Substitutions in a nanobody designed against sulfurtransferase DsrE

The target is sulfurtransferase DsrE from Pseudomonadota: MSLCFAILVTGQPYSDQSSQTALDFCKAIIERHHTIYRVFFFNDGVHCANRLITPPQDETSISKQWLTLQGSHNLDMVVCVSSALRRGIIDQKEAERYNLDSHNMSQGFSIGGLGQWVDACINADRIIRFGS

The starting nanobody, numbered sequentially along its chain, is: QVQLQESGGGLVQAGGSLRLSCAASGSDIRNYLVGWYRQAPGKQREFVAISWLGVIEYAGSVKGRFTISRDNAKNTVYLQMNSLEPEDTAVYYCNVIDPDNLYWGQGTQVTVSA

A model of the two together, with the target as the first chain:
Amino acid sequence: MSLCFAILVTGQPYSDQSSQTALDFCKAIIERHHTIYRVFFFNDGVHCANRLITPPQDETSISKQWLTLQGSHNLDMVVCVSSALRRGIIDQKEAERYNLDSHNMSQGFSIGGLGQWVDACINADRIIRFGS
Amino acid sequence: QVQLQESGGGLVQAGGSLRLSCAASGSDIRNYLVGWYRQAPGKQREFVAISWLGVIEYAGSVKGRFTISRDNAKNTVYLQMNSLEPEDTAVYYCNVIDPDNLYWGQGTQVTVSA
Repeated sequence: MSLCFAILVTGQPYSDQSSQTALDFCKAIIERHHTIYRVFFFNDGVHCANRLITPPQDETSISKQWLTLQGSHNLDMVVCVSSALRRGIIDQKEAERYNLDSHNMSQGFSIGGLGQWVDACINADRIIRFGS
Repeated sequence: QVQLQESGGGLVQAGGSLRLSCAASGSDIRNYLVGWYRQAPGKQREFVAISWLGVIEYAGSVKGRFTISRDNAKNTVYLQMNSLEPEDTAVYYCNVIDPDNLYWGQGTQVTVSA
């Protein structure tokens, strides 16, 4: 039976295992022929979209892992606008709007609001949260 | 299991105010996403307001006129609706999303007369 999932990521990458667990879970359910309606990054989870975080050489970048998964399976990956702006996670559009000279959000992620999380919850068969 | 009961709807003249309440039972909802949606006859249900962990968002059509709030001691969510317009006429629903489930109330009718 194929199920559709709404995935919430709230944990800060590199500070605990929740974002890596979310990645592993997403890979596993896709391998089992399930679908992902949306992955929503909220609070500290928005740091997953920061392409500038450079982990030690024997760790793989969390943002690059999400991008690989997005590219392979066309995931809808949405970052909460309020959470992101408050934490300095900025895409090109928001950098221009706020007159900033740089931006750091990986291009496979998009900015959105809580309404897009609720939309995913309404349309998915399962809601799964990773993080506190 | 969360049960939700809306109240406070009714008939009001344009320019008036109403306060909707959504009382929750079965679980403490202070850390859950809560929201208000509305559905006018023949239209799709639309987003009105959402509150979660210090983040609050409003639909553009109600921003500045409507305010979502909580009273955690009463396990209740409110929607204060000011400067009501006939276009605000709809059934208003509250919802709550816990980590695993989405819950809806039964709805309360708001009718705004010219």

The structures and binding effects described here may be plausible, but all are computed and none is measured.

The first trial changes Ile97 to Met in the binder's CDR3, where isoleucine rests against target Val118 and Cys121. Predicted binding is weaker, and the starting design remains the current lead. The variant cannot be placed reliably, so its contacts are unknown. A longer, more flexible chain may fit this spot less well.

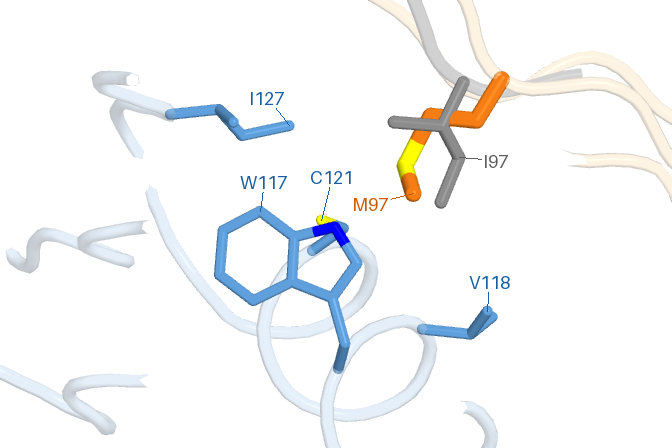
Ile97 to Met near target Val118 and Cys121, with the old side chain gray, the new one orange and target residues blue. The close-ups each come from a single predicted structure, whose polar contacts are dashed; the text counts only contacts that most of the models share.

Trial 2 changes Ile50 to Met in CDR2, where isoleucine contacts target Leu114. The modelled interface deteriorates sharply, and Ile50 stays. The binding arrangement is uncertain here too, though one possibility is that Leu114 needs a compact, branched partner.

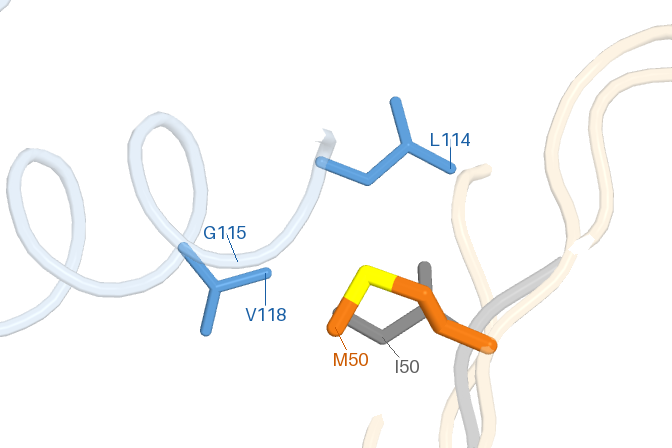
Ile50 to Met, with target Leu114, Gly115 and Val118.

In trial 3 the substitution is Pro99 to Arg, replacing a CDR3 proline that lies against target Arg129. The variant is expected to be a stronger binder and becomes the current lead. The contacts do not explain this: Arg99 brings a positive charge close to that of Arg129, and binder Leu53 loses touch with target Phe42.

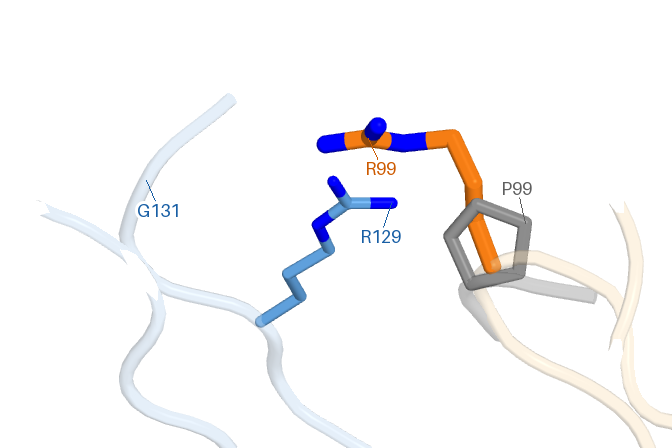
Pro99 to Arg, with target Arg129 and Gly131.

Trial 4 changes Trp52 to Phe in CDR2, where tryptophan meets target Leu8, Phe42 and Leu114. Predicted binding is much stronger, and Phe52 is carried forward. It keeps those partners and adds target Arg129. Binder Leu53 regains Phe42, while Arg99 now rests against Arg129 and hydrogen-bonds to its backbone. The smaller ring probably still covers the hydrophobic patch while letting neighboring loops settle closer.

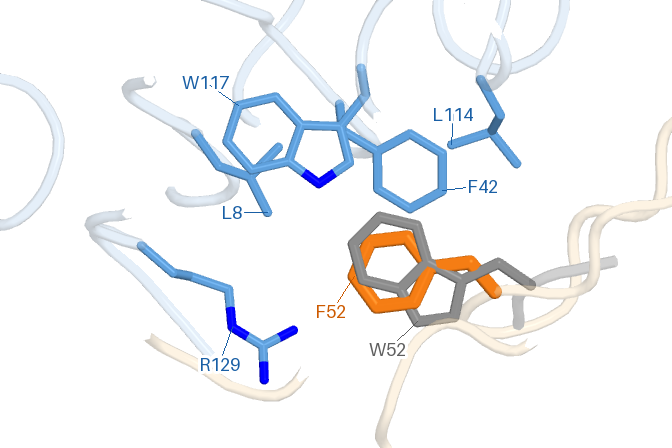
Trp52 to Phe, with target Leu8, Phe42, Leu114, Trp117 and Arg129.

Trial 5 takes Asn101 to Trp at a CDR3 position that only grazes target Ile127. The substitution is computed to be unfavorable and is dropped. Tryptophan makes no more than the same glancing contact, so its large hydrophobic surface probably finds little to cover.

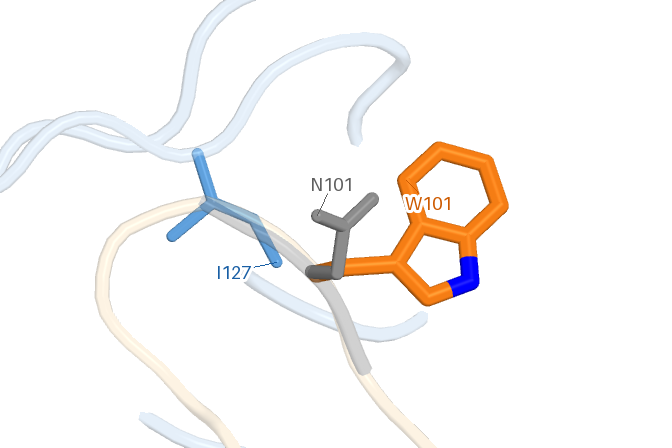
Asn101 to Trp, with target Ile127.

Trial 6 changes Val55 to Thr in CDR2, where valine touches target Phe42 and Leu114. The modelled interaction is essentially unchanged, and the current lead keeps valine. Threonine has nearly the same shape and meets the same residues, which likely explains why its hydroxyl is tolerated.

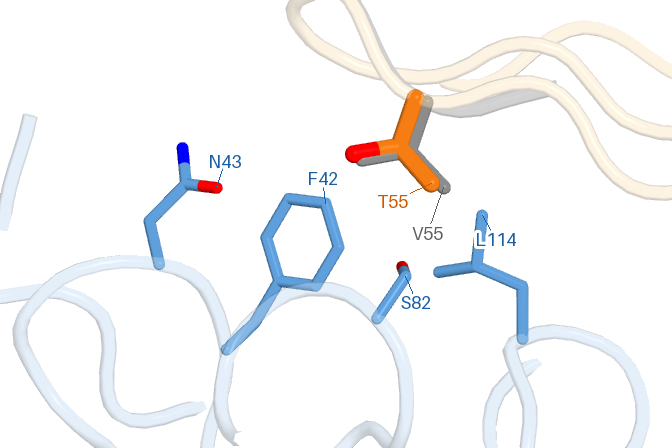
Val55 to Thr, with target Phe42, Asn43, Ser82 and Leu114.

In trial 7, Leu102 to Phe alters a CDR3 residue lying against target Cys121 and Ile122. The variant is expected to be a much weaker binder, so leucine stays. Phenylalanine has the same partners, leaving the loss without a clear explanation. A flat, rigid ring may sit less comfortably on this helix.

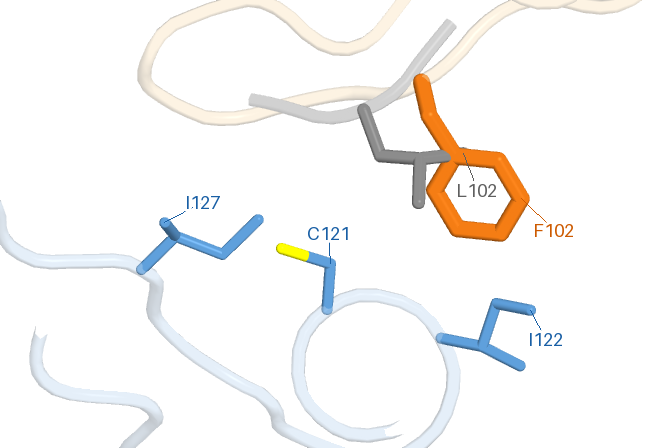
Leu102 to Phe, with target Cys121, Ile122 and Ile127.

Trial 8 changes Ile97 to His at the binder's contact with target Val118 and Cys121. The modelled interaction gets much weaker, and the substitution is discarded. No dependable arrangement emerges for the complex. A polar ring is plausibly a poor match, in shape and chemistry, for this nonpolar surface.

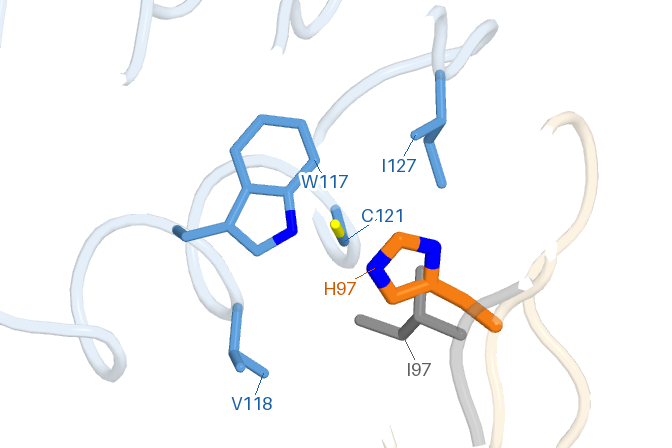
Ile97 to His, with target Trp117, Val118, Cys121 and Ile127.

Trial 9 changes Leu33 to Phe in CDR1, where leucine touches target Val118. The substitution is computed to be strongly unfavorable, and Leu33 is retained. The ring keeps Val118 and also reaches target Leu114 and Trp117. Additional contacts need not mean a better fit, and here they may reflect crowding.

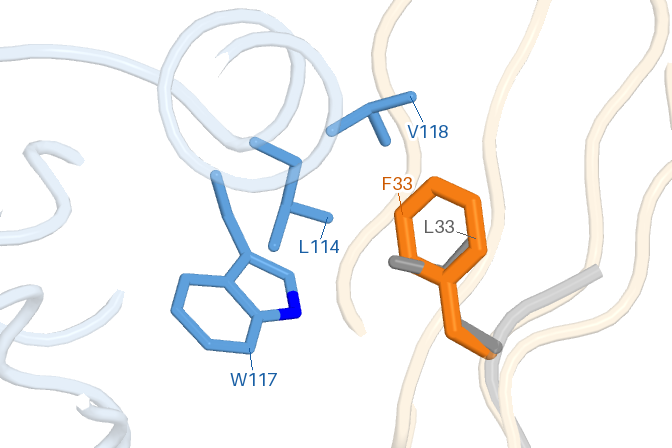
Leu33 to Phe, with target Leu114, Trp117 and Val118.

Trial 10 is Asn95 to Arg, at a CDR3 residue in faint contact with target Val118. Predicted binding is far weaker, so asparagine stays. The variant's position on the target is uncertain, but a long, charged side chain may be hard to accommodate beside this hydrophobic stretch.

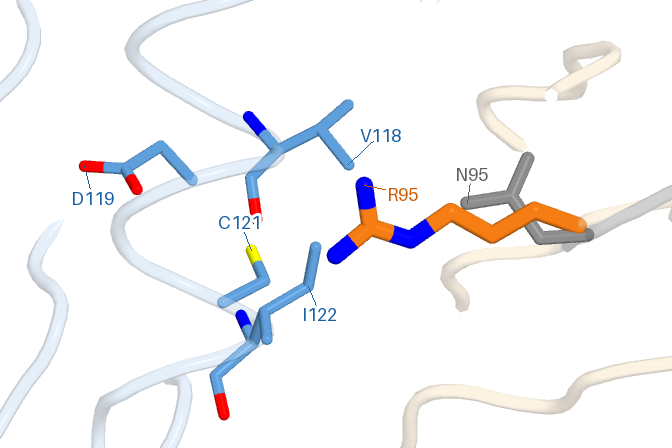
Asn95 to Arg, laid onto the earlier design's pose, with target Val118, Asp119, Cys121 and Ile122.

Trial 11 changes Arg99 to Leu. In the current lead, this arginine lies against target Arg129, despite their like charges, and hydrogen-bonds to the backbone of target Arg129 and Gly131. The modelled interface deteriorates greatly, and Arg99 is kept. Leucine merely brushes target Ile127 and Arg129, and binder Phe52 loses its contact with Arg129. Arginine's reach and backbone hydrogen bonds seem to outweigh any charge repulsion.

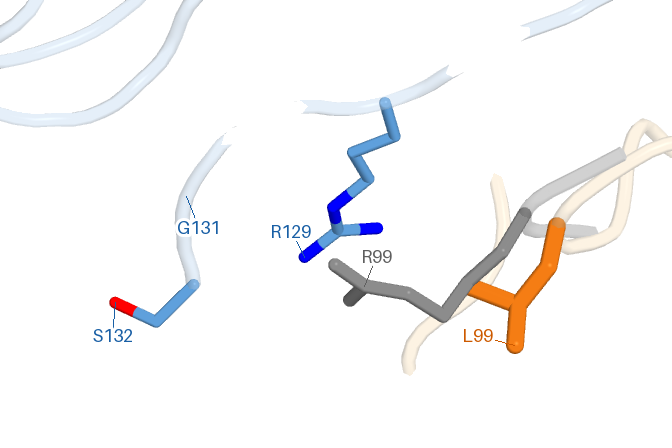
Arg99 to Leu, with target Arg129, Gly131 and Ser132.

In trial 12, Asp98 to Thr replaces a CDR3 residue with no consistent target contact. The modelled interface improves, and this variant becomes the current lead. Threonine only skims target Ile127, which hardly accounts for the gain. Removing a negative charge or adding a branched side chain may help the loop adopt a suitable shape.

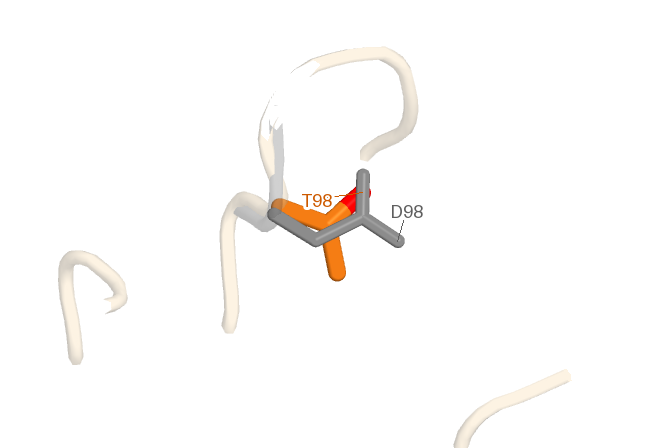
Asp98 to Thr, with no target residue near enough to be drawn.

Trial 13 repeats Val55 to Thr, now alongside Thr98, with valine still touching target Phe42 and Leu114. Predicted binding is about the same, and valine stays. Threonine again preserves both contacts, suggesting that shape matters more here than strict hydrophobicity.

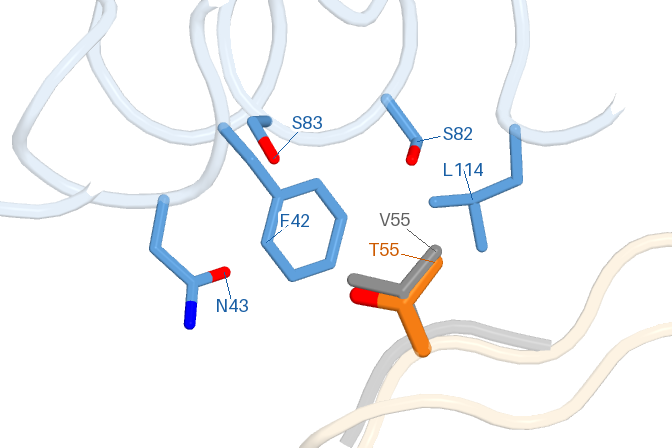
Val55 to Thr, with target Phe42, Asn43, Ser82, Ser83 and Leu114.

Trial 14 changes Leu53 to Asp in CDR2, where leucine rests on target Phe42. The substitution is computed to be roughly neutral and is not adopted. Aspartate keeps that contact and hydrogen-bonds to target Asn43, while the backbone of binder Asn31 loses a hydrogen bond to target Arg129. The gain and loss may offset each other.

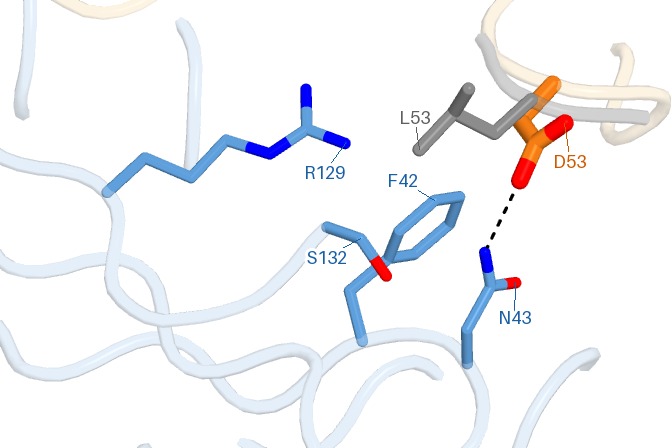
Leu53 to Asp, with target Phe42, Asn43, Arg129 and Ser132.

Trial 15 takes Ile97 to Val, shortening the side chain that meets target Val118 and Cys121. The modelled interaction holds about steady, and the current lead keeps isoleucine. Valine retains Cys121 but loses Val118. Set beside methionine and histidine, this suggests the position prefers a compact hydrophobic side chain branched near the backbone.

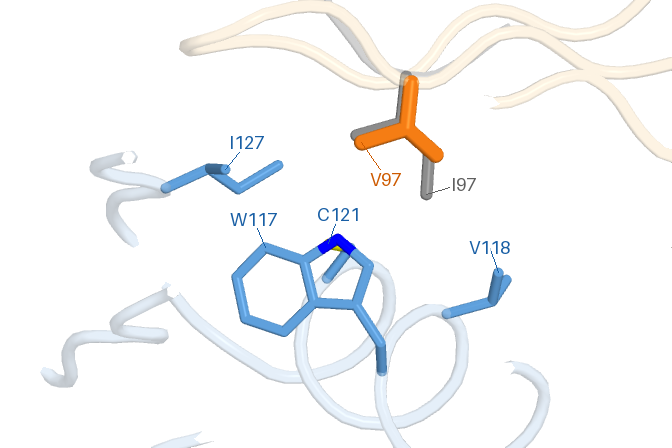
Ile97 to Val, with target Trp117, Val118, Cys121 and Ile127.

Trial 16 changes Leu53 to Asn at the binder's contact with target Phe42. The variant is expected to bind about as well, and leucine remains. Asparagine still touches Phe42, and binder Asn31 again loses its backbone hydrogen bond to target Arg129. No bond to Asn43 compensates this time, so probably neither bond matters much and position 53 is simply tolerant.

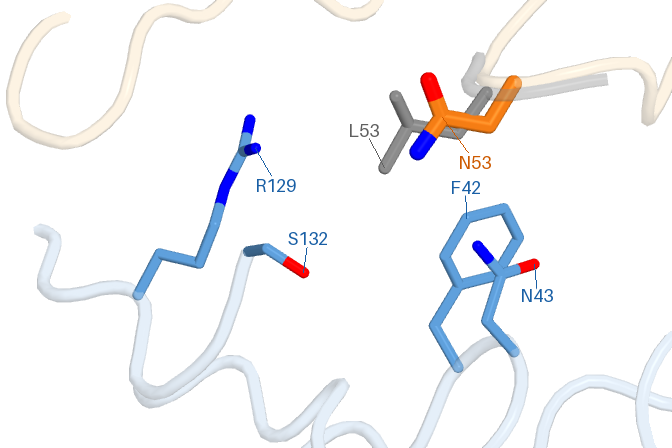
Leu53 to Asn, with target Phe42, Asn43, Arg129 and Ser132.

Trial 17 changes Asn31 to Asp in CDR1, at the residue whose backbone hydrogen-bonds to target Arg129. The modelled interface shows no real change, so Asn31 stays. The bond persists, presumably because it does not involve the binder's side chain, and the new negative charge forms no salt bridge.

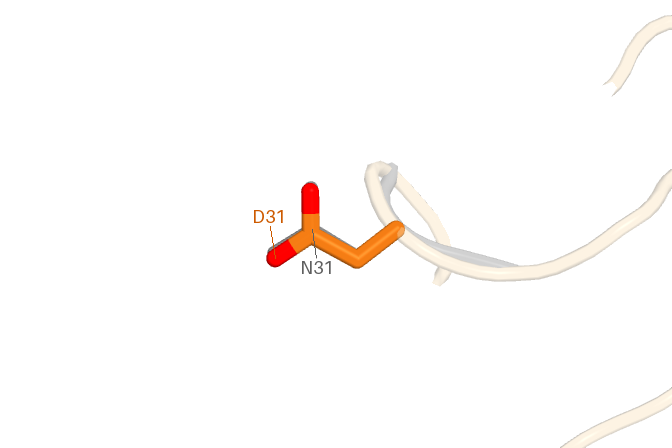
Asn31 to Asp, with no target residue close enough to appear.

Trial 18 changes Phe52 to Trp, where phenylalanine contacts target Leu8, Phe42, Leu114 and Arg129. The modelled interaction gets much weaker, and Phe52 is retained. Tryptophan trades Arg129 for target Trp117, and binder Asn31 and Arg99 both lose their hydrogen bonds with Arg129. This mirrors trial 4 and supports the inference that the larger ring holds the loops away from Arg129.

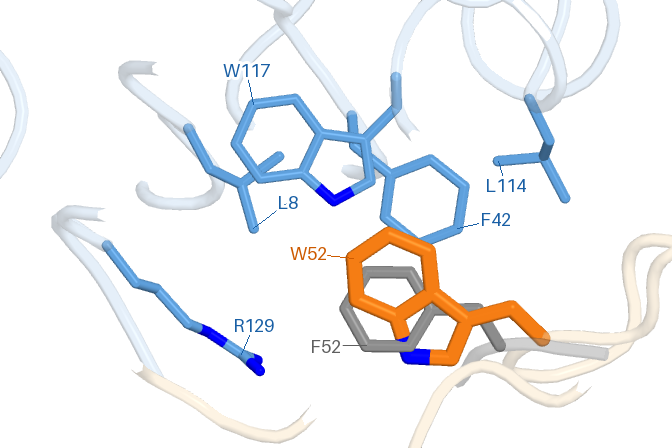
Phe52 to Trp, with target Leu8, Phe42, Leu114, Trp117 and Arg129.

The best design overall combines Trp52 to Phe, Asp98 to Thr and Pro99 to Arg. Its interface is modelled with confidence, and it is expected to be a much stronger binder than the starting nanobody.

Its sequence is: QVQLQESGGGLVQAGGSLRLSCAASGSDIRNYLVGWYRQAPGKQREFVAISFLGVIEYAGSVKGRFTISRDNAKNTVYLQMNSLEPEDTAVYYCNVITRDNLYWGQGTQVTVSA

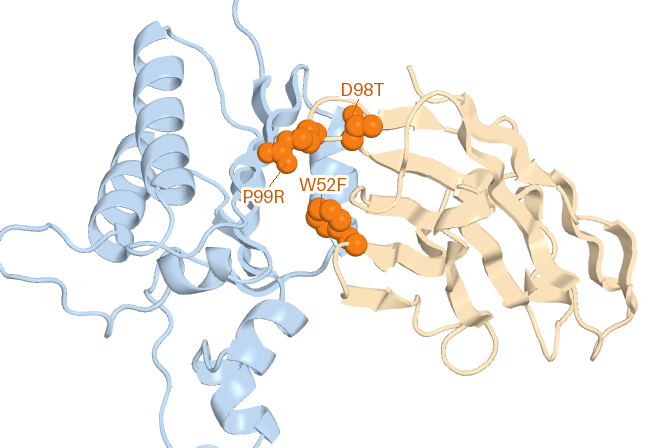
The whole final complex, with the target pale blue, the binder pale orange and the side chains that differ from the start as orange spheres.

The predictions favor a binder that covers this target's hydrophobic surface with closely fitting side chains. Phenylalanine at binder position 52 suits the patch formed by target Leu8, Phe42 and Leu114, with Ile50 and valine or threonine at 55 alongside. Along the target helix, they favor Leu33 against Val118, isoleucine or valine at 97 against Cys121, and Leu102 against Cys121 and Ile122. Binder Tyr37 and Trp104 also touch this helix, and Glu57 hydrogen-bonds to the backbone of Leu114, though none of these was varied.

Near target Arg129 and Gly131, the predictions favor arginine at binder position 99, which can bond to their backbone, with threonine preferred over aspartate at 98. Position 53 tolerates aspartate or asparagine, and position 31 tolerates aspartate. They disfavor tryptophan at 52 or 101, phenylalanine at 33 or 102, methionine at 50 or 97, histidine at 97, arginine at 95 and leucine at 99.